Side-chain changes in a minibinder for the ATP synthase epsilon chain

The target is the ATP synthase epsilon chain from Alphaproteobacteria.

Target sequence: MVEKIKLDLVSPDKVLLSEEFEMVTLPGGEGDYGVMFGHQPMITTLRPGIIETERSGESPLRFYVDGGFAEITNVDCSVLADDAILLSDIEKIEIEQRIKNAEENFNDLNNDIDIALNHTRIEVLKRILTEI

Starting binder sequence: SDKEKVEKFQLRLLIKAYRIYGIAKKMAKKGKKEYEEIGKAAEKYIKKFTDKNPEEIAKNEGLLPEEEEQ

Modelled complex:
Amino acid sequence: MVEKIKLDLVSPDKVLLSEEFEMVTLPGGEGDYGVMFGHQPMITTLRPGIIETERSGESPLRFYVDGGFAEITNVDCSVLADDAILLSDIEKIEIEQRIKNAEENFNDLNNDIDIALNHTRIEVLKRILTEI
Amino acid sequence: SDKEKVEKFQLRLLIKAYRIYGIAKKMAKKGKKEYEEIGKAAEKYIKKFTDKNPEEIAKNEGLLPEEEEQ
């Protein structure tokens, strides 16, 4: 029996996922960050990117997340996301709308960090668009 | 009811967000700058869920870490 970590993935208006997995990959800092049962407690922000799950006998679930944070303990991982969507449920038109909104959002940004994050957001969304 | 179960679960996560907001504010004041961004993320999450002031609610519910004396 493989020990599992519980992933709670939520946004303010819904619970997207509350299940146990062998590993959860989070889009942190300079790269993906793998989380398993017994992980050292930590809190981190999330950059725009992909959360991916791993569980024996199943294809990975993949979620686009944009903004938010995660709290990790030795038994669970809580992701409180500003925006989160399961990739298998999303349609191209919805991704295109998010890209358009992000491109227009440049007009409201006034610092280099937010501008760079918005570029990352667009790059991730465009990559997703080519894969679906 | 099933609706009540979903609302209770979401409330627990909102309470976690308030708690993390309080922790992040305290740690940022102690000079741990990575917590400034964590606090901003928690505040943004909370404001999408409610229009109440996150700092006031966290303080009133005892969700902030205890303040140091003087």

None of these binders was made or tested, and all structures and binding effects are predictions.

1. The first change is L13T, in the binder's first helix, where the leucine rests against target V10. Computed binding goes up, and this becomes the working design. The threonine keeps V10 and also meets target L80. The polar target residues D8 and S78 lie nearby, so a small side chain with a hydroxyl may suit this spot better than pure hydrocarbon.

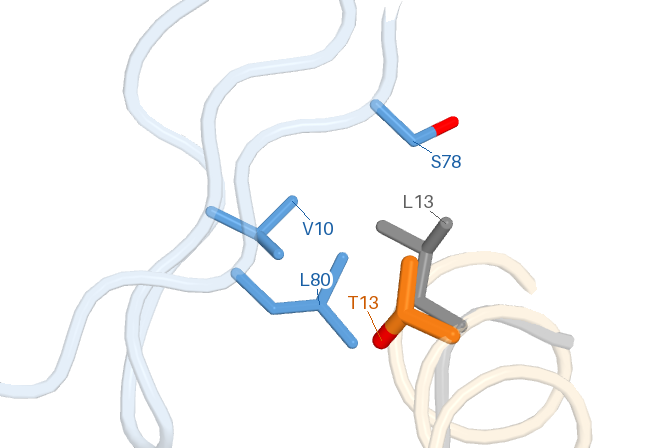
L13T beside target V10, S78 and L80, with the old side chain in gray, the new one in orange and the target's residues in blue. These views use one predicted model apiece and draw its polar contacts as dashes; the discussion ignores those that don't recur across predictions.

2. K16L replaces a first-helix lysine that forms a salt bridge with target E71 and lies against S78. The change is disfavored by the calculation and is dropped. No reliable bound arrangement emerges, but leucine cannot pair with a carboxylate, so the lost charge is a likely cause.

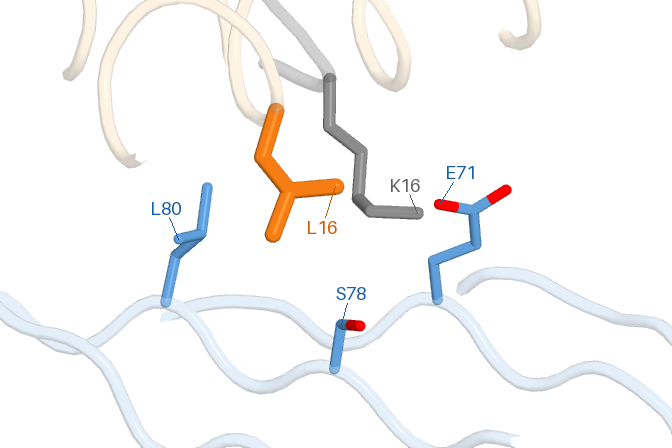
K16L with target E71, S78 and L80.

3. K16T+A17I alters the same lysine, with its E71 and S78 contacts, and the neighboring alanine, which grazes target F69 and L80. The pair is predicted to impair binding, and T13 remains the only change kept. The binder's placement is again uncertain. Losing the charge would fit the previous trial, though isoleucine could also crowd the interface.

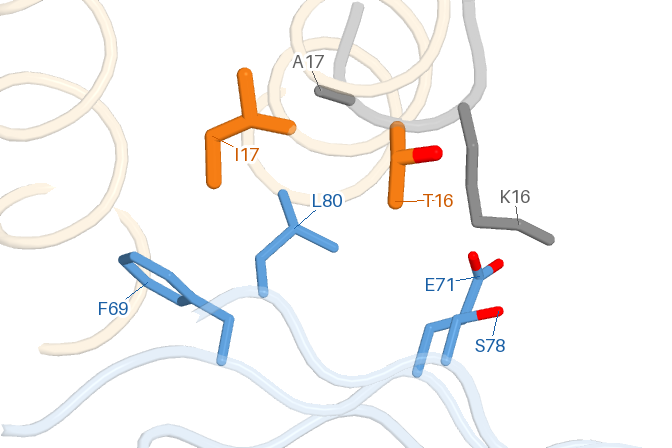
K16T+A17I with target F69, E71, S78 and L80.

4. Y35F+A42R moves to the binder's second helix, where Y35 brushes target I43 and A42 sits on target F69. Computed binding falls sharply, and both are discarded. There is no dependable complex to inspect. A long, charged arginine in an alanine's space against an aromatic ring is the more obvious suspect, but it is not tried alone.

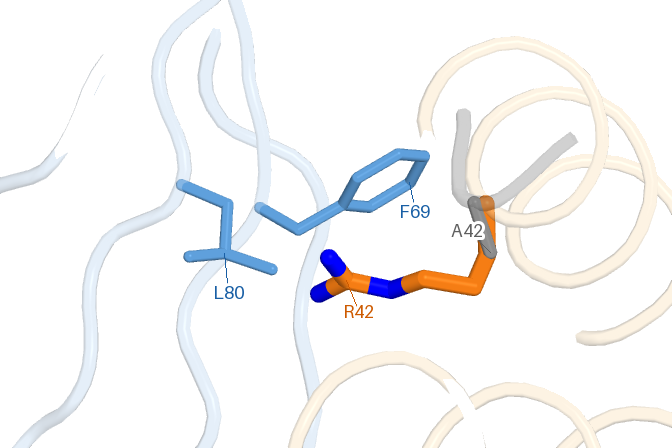
A42R with target F69 and L80.

5. R19H+A41F combines a first-helix arginine that has no consistent target contact with a second-helix alanine lying on target F69. The calculation strongly disfavors the pair, so the working design stands. The binder finds no convincing position. Phenylalanine may be too large at 41, although this trial cannot separate the two changes.

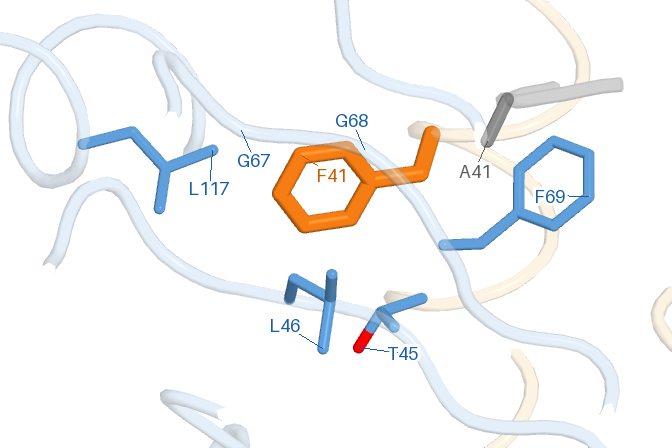
A41F among target T45, G67, G68 and F69.

6. In Y35R+K44R, the binder's tyrosine only skims target I43, while its lysine lies along target D82 in a salt bridge. Computed binding goes down, and neither change is kept. R44 preserves the bridge and R35 hydrogen-bonds to the I43 backbone. However, binder Q10 loses its hydrogen bond to the target P12 backbone, and binder Y45 comes away from target F69 and A81. A shift in seating may cost more than the new bond provides.

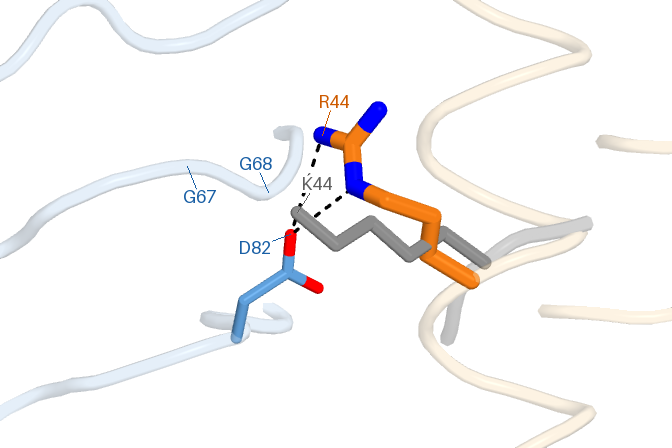
K44R with target G67, G68 and D82.

7. A41F now comes alone, replacing the binder methyl group that rests on target F69. It is predicted to impair binding and is dropped. The complex is again poorly defined, consistent with too little room for a ring. The loss is smaller than in trial 5, which suggests that R19H added a cost of its own there.

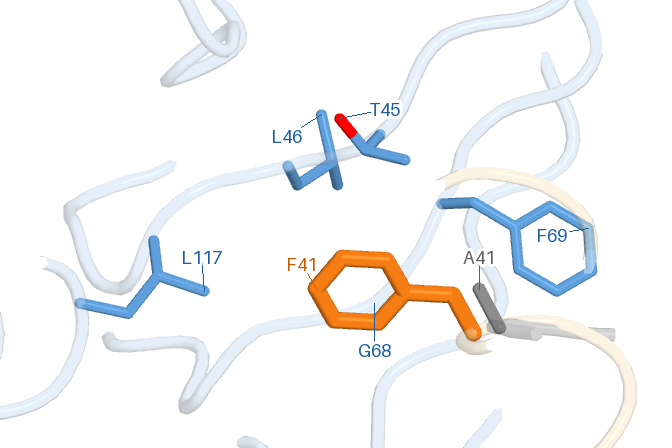
A41F with target T45, L46, G68 and F69.

8. F9I+Q10R changes adjacent first-helix residues. F9 covers target D8, V10 and V15, and Q10 hydrogen-bonds to the backbone of target P12. The calculation favors the pair, and both enter the working design. I9 retains only V15, while R10 keeps the backbone bond and also lies against V15, as does binder V6. Binder R12 comes close to the like charge of target K6. Better packing around V15 may outweigh that repulsion and the lost ring, but neither change can be credited separately.

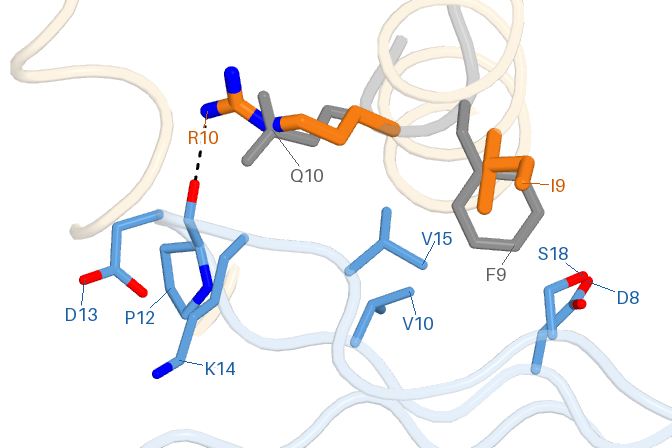
F9I+Q10R with target D8, V10, P12 and V15.

9. A41G+K48L acts on the second helix, where A41 contacts target G68 and F69, and K48 lies across target P12 and D82. A large drop in computed binding rules the pair out. G41 scarcely reaches F69, whereas L48 still touches both of the lysine's partners. Glycine gives up packing and tends to destabilize helices, and leucine puts hydrocarbon beside an acid, so either could contribute.

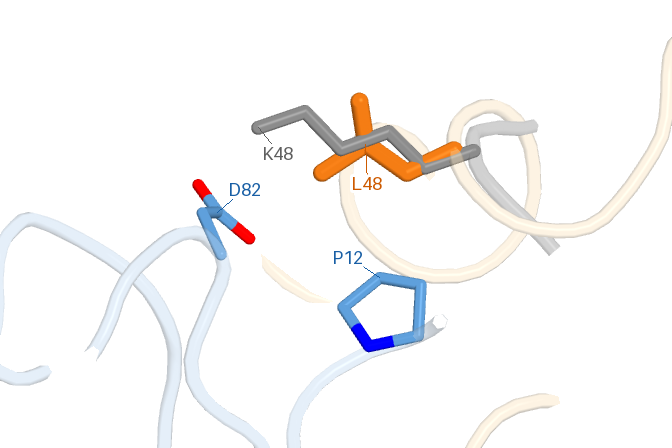
K48L with target P12 and D82.

10. T13V+I38H involves both helices, with T13 against target V10 and L80, and I38 against target I43 and T45. The combination is predicted to impair binding severely and is set aside. No trustworthy binding geometry results. Valine is nearly the shape of threonine but lacks its hydroxyl, so lost polarity is one candidate, and the polar ring at 38 is another.

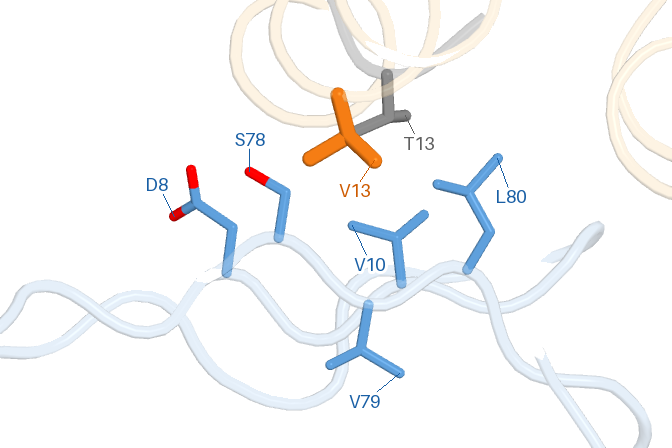
T13V with target D8, V10, S78 and L80.

11. I38H+F49I repeats the change at the isoleucine facing target I43 and T45, this time alongside the binder phenylalanine on target P12. Computed binding is about the same, and the working design stays. H38 holds only I43, I49 still meets P12, and salt bridges appear from binder K16 to target D76 and from binder K48 to target D82. Histidine is thus tolerated here, which points toward T13V in trial 10 without proving it responsible.

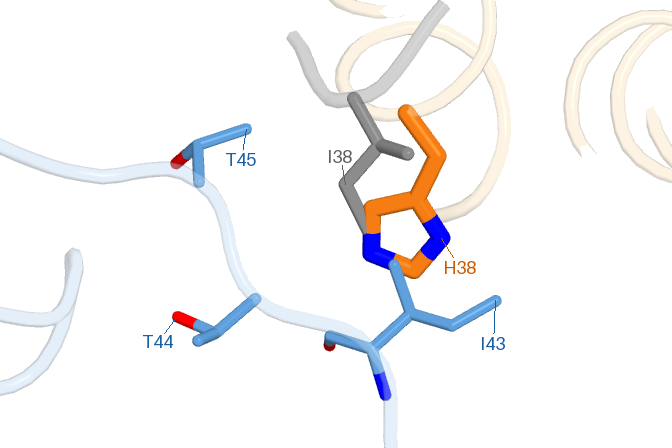
I38H with target I43, T44 and T45.

12. I38T+K48G shortens two second-helix side chains, the isoleucine on target I43 and T45 and the lysine on target P12 and D82. The pair is disfavored by the calculation and is not kept. T38 now only skims its partners, and G48 hardly reaches P12. Thinner packing at both sites is a plausible explanation.

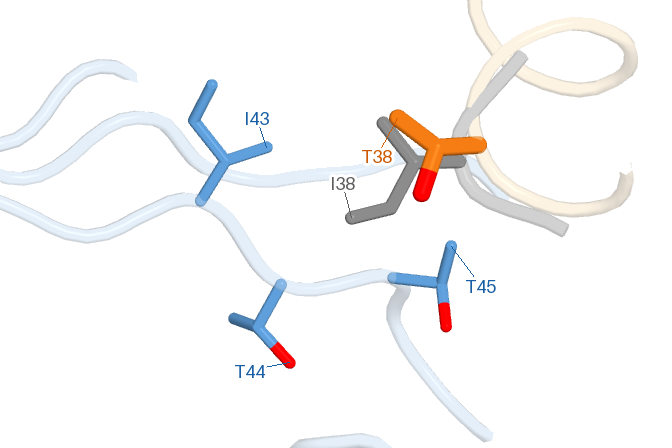
I38T with target I43, T44 and T45.

13. R12D+Y45H replaces a binder arginine that pairs with target D8 while sitting near target K6, and a binder tyrosine spread over target S11, P12, L80 and A81. Computed binding goes down, so both original residues stay. D12 makes no lasting contact, H45 keeps only L80, and binder K16 loses its bridge to E71. Any relief of repulsion from K6 seems insufficient to pay for the lost salt bridges and aromatic coverage.

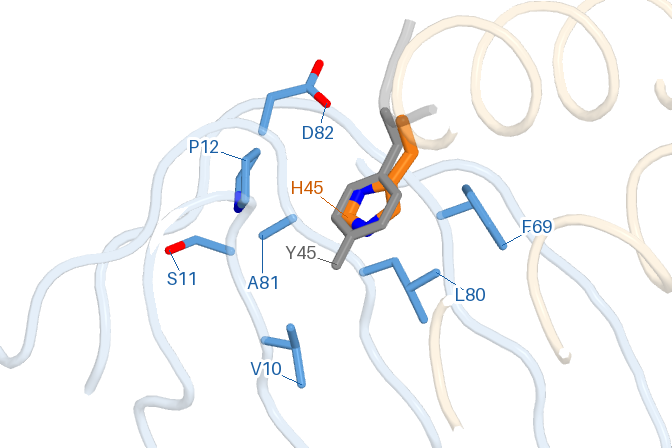
Y45H with target S11, P12, L80 and A81.

14. A17L enlarges the first-helix alanine that lightly touches target F69 and L80. The calculation disfavors it heavily, and it is dropped. Leucine does pack against both, and other contacts appear, including a hydrogen bond from binder Y45 to target D82. Yet binder T13 leaves V10, K16 leaves S78 and A42 leaves F69. The added bulk probably wedges neighboring residues off the target, which would also fit the isoleucine in trial 3.

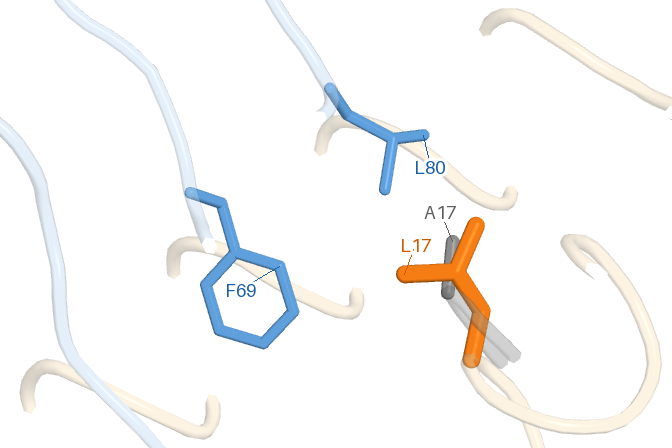
A17L with target F69 and L80.

15. T13N+Y45W changes the binder threonine on target V10 and L80 and the binder tyrosine on target S11, P12, L80 and A81. Together they are predicted to improve binding, and both are carried forward. N13 keeps its packing and hydrogen-bonds to target D8 and S78. W45 extends the tyrosine's coverage to V10 and F69 and hydrogen-bonds to the A81 backbone, while binder K16 trades E71 for D76. Both new side chains appear to combine nonpolar contact with well-placed polar groups, though their shares of the gain are unknown.

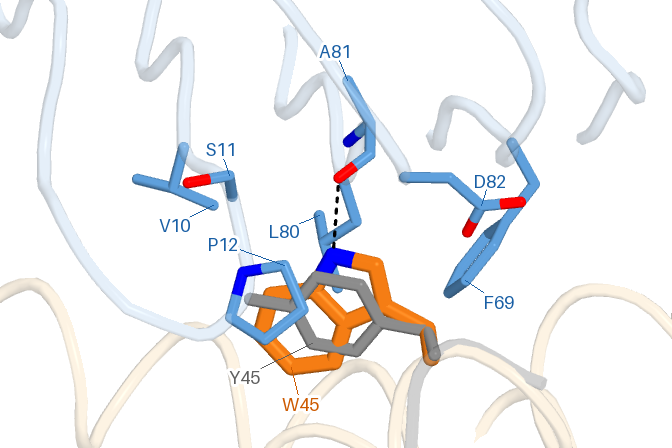
Y45W with target V10, S11, P12, F69, L80 and A81.

16. K47E+K48R alters neighboring second-helix lysines, of which K47 has no regular target contact and K48 rests on target P12. Computed binding rises, and the working design takes both. E47 stays out of the interface, while R48 keeps P12 and hydrogen-bonds to the D82 backbone. Binder R10 slips off target V15. Arginine's reach may help, but an indirect effect of E47 on the helix is also possible.

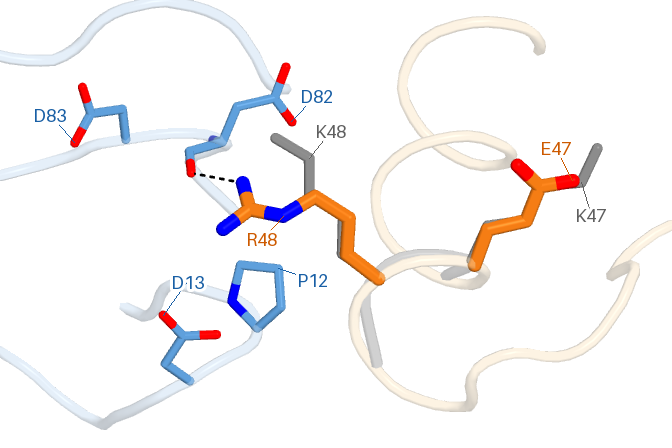
K47E+K48R with target P12, D13, D82 and D83.

17. N13Q+R48N lengthens the binder asparagine, here bonded to target D8 and touching V10, and shortens the arginine that contacts target P12 and the D82 backbone. Predicted binding is essentially unchanged, and the pair is not adopted. Q13 hydrogen-bonds to D8 and S78 and packs against V10 and L80, while N48 keeps only P12. Binder K16 regains E71, and binder V6 meets target V15. Either amide seems workable at 13, though gains and losses could be canceling.

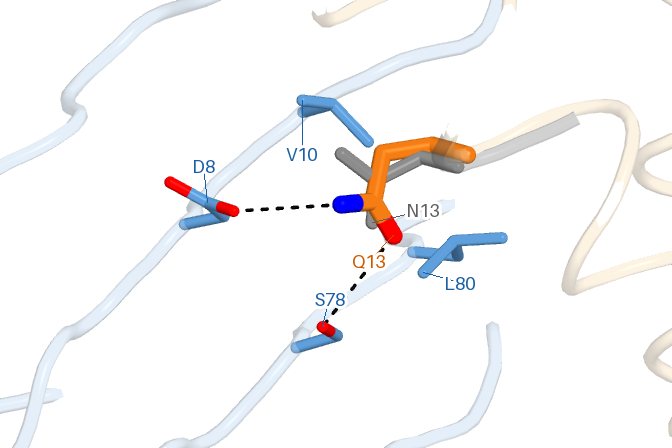
N13Q with target D8, V10, S78 and L80.

18. V6I+D51E lengthens a first-helix valine that grazes target V15 and a second-helix aspartate with no stable target contact. The pair is favored by the calculation and joins the working design. Neither new residue makes more contact than the old one. Elsewhere, binder I9 reaches target S18, R10 returns to V15, and N53, in a binder loop, hydrogen-bonds to the target P12 backbone as R10 lets go of it. The contacts offer no direct explanation, although both new residues generally suit helices better.

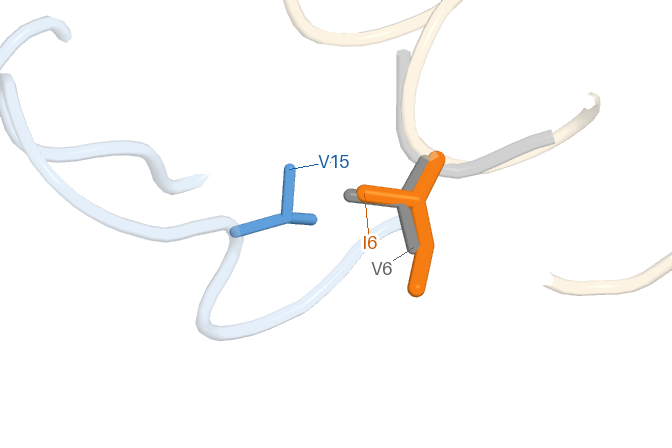
V6I with target V15.

19. I15L+E37Q changes a first-helix isoleucine with no persistent target contact and a second-helix glutamate that brushes target T45. The calculation shows no clear preference, leaving the working design as it is. L15 remains off the target and Q37 still only brushes T45, while binder W45 loses its packing on A81. These peripheral positions seem tolerant of conservative changes.

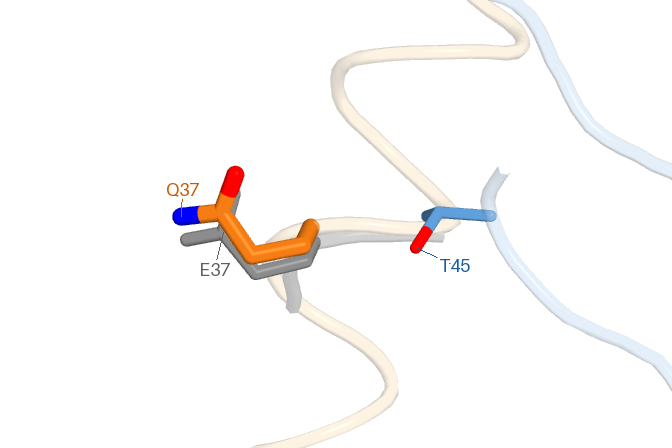
E37Q with target T45.

The best design is the one from trial 18, which differs from the start by V6I+F9I+Q10R+L13N+Y45W+K47E+K48R+D51E. Its predicted binding is much better than the starting binder's, and its interface is modelled with confidence.

Final binder sequence: SDKEKIEKIRLRNLIKAYRIYGIAKKMAKKGKKEYEEIGKAAEKWIERFTEKNPEEIAKNEGLLPEEEEQ

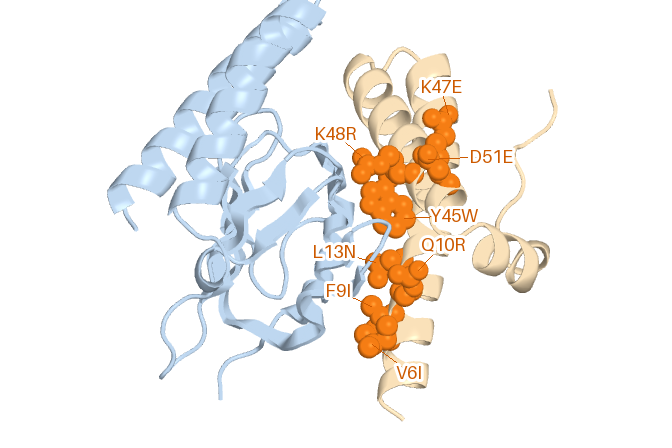
The whole final complex, with the target in pale blue, the binder in pale orange and the side chains that differ from the start as orange spheres.

For this target, the predictions favor broad coverage of the largely nonpolar surface formed by V10, P12, F69 and L80. Binder position 45 appears to need a large aromatic side chain, with tryptophan spanning that surface and bonding to the A81 backbone. Binder I20 and I38 cover target I43, R48 and F49 rest on P12, and I9 and R10 lie against V15. At binder positions 17, 41 and 42, close to F69, alanine is preferred to every alternative tried.

Around this core, the predictions favor polar partners. Binder 13 suits an amide that can hydrogen-bond to target D8 and S78. Positive side chains meet the target's acids, with binder R12 at D8, K16 at E71 and D76, R19 at E71, K44 at D82 and K52 at D13, although only for K16 does a single change test the need for that charge.

The calculations argue against bulk at binder 17 or 41 and against removing the charge at 16. Less certainly, because the evidence comes from paired changes, they also disfavor arginine at 42, glycine at 41 or 48, a purely nonpolar residue at 13, an acid at 12 and a smaller ring at 45.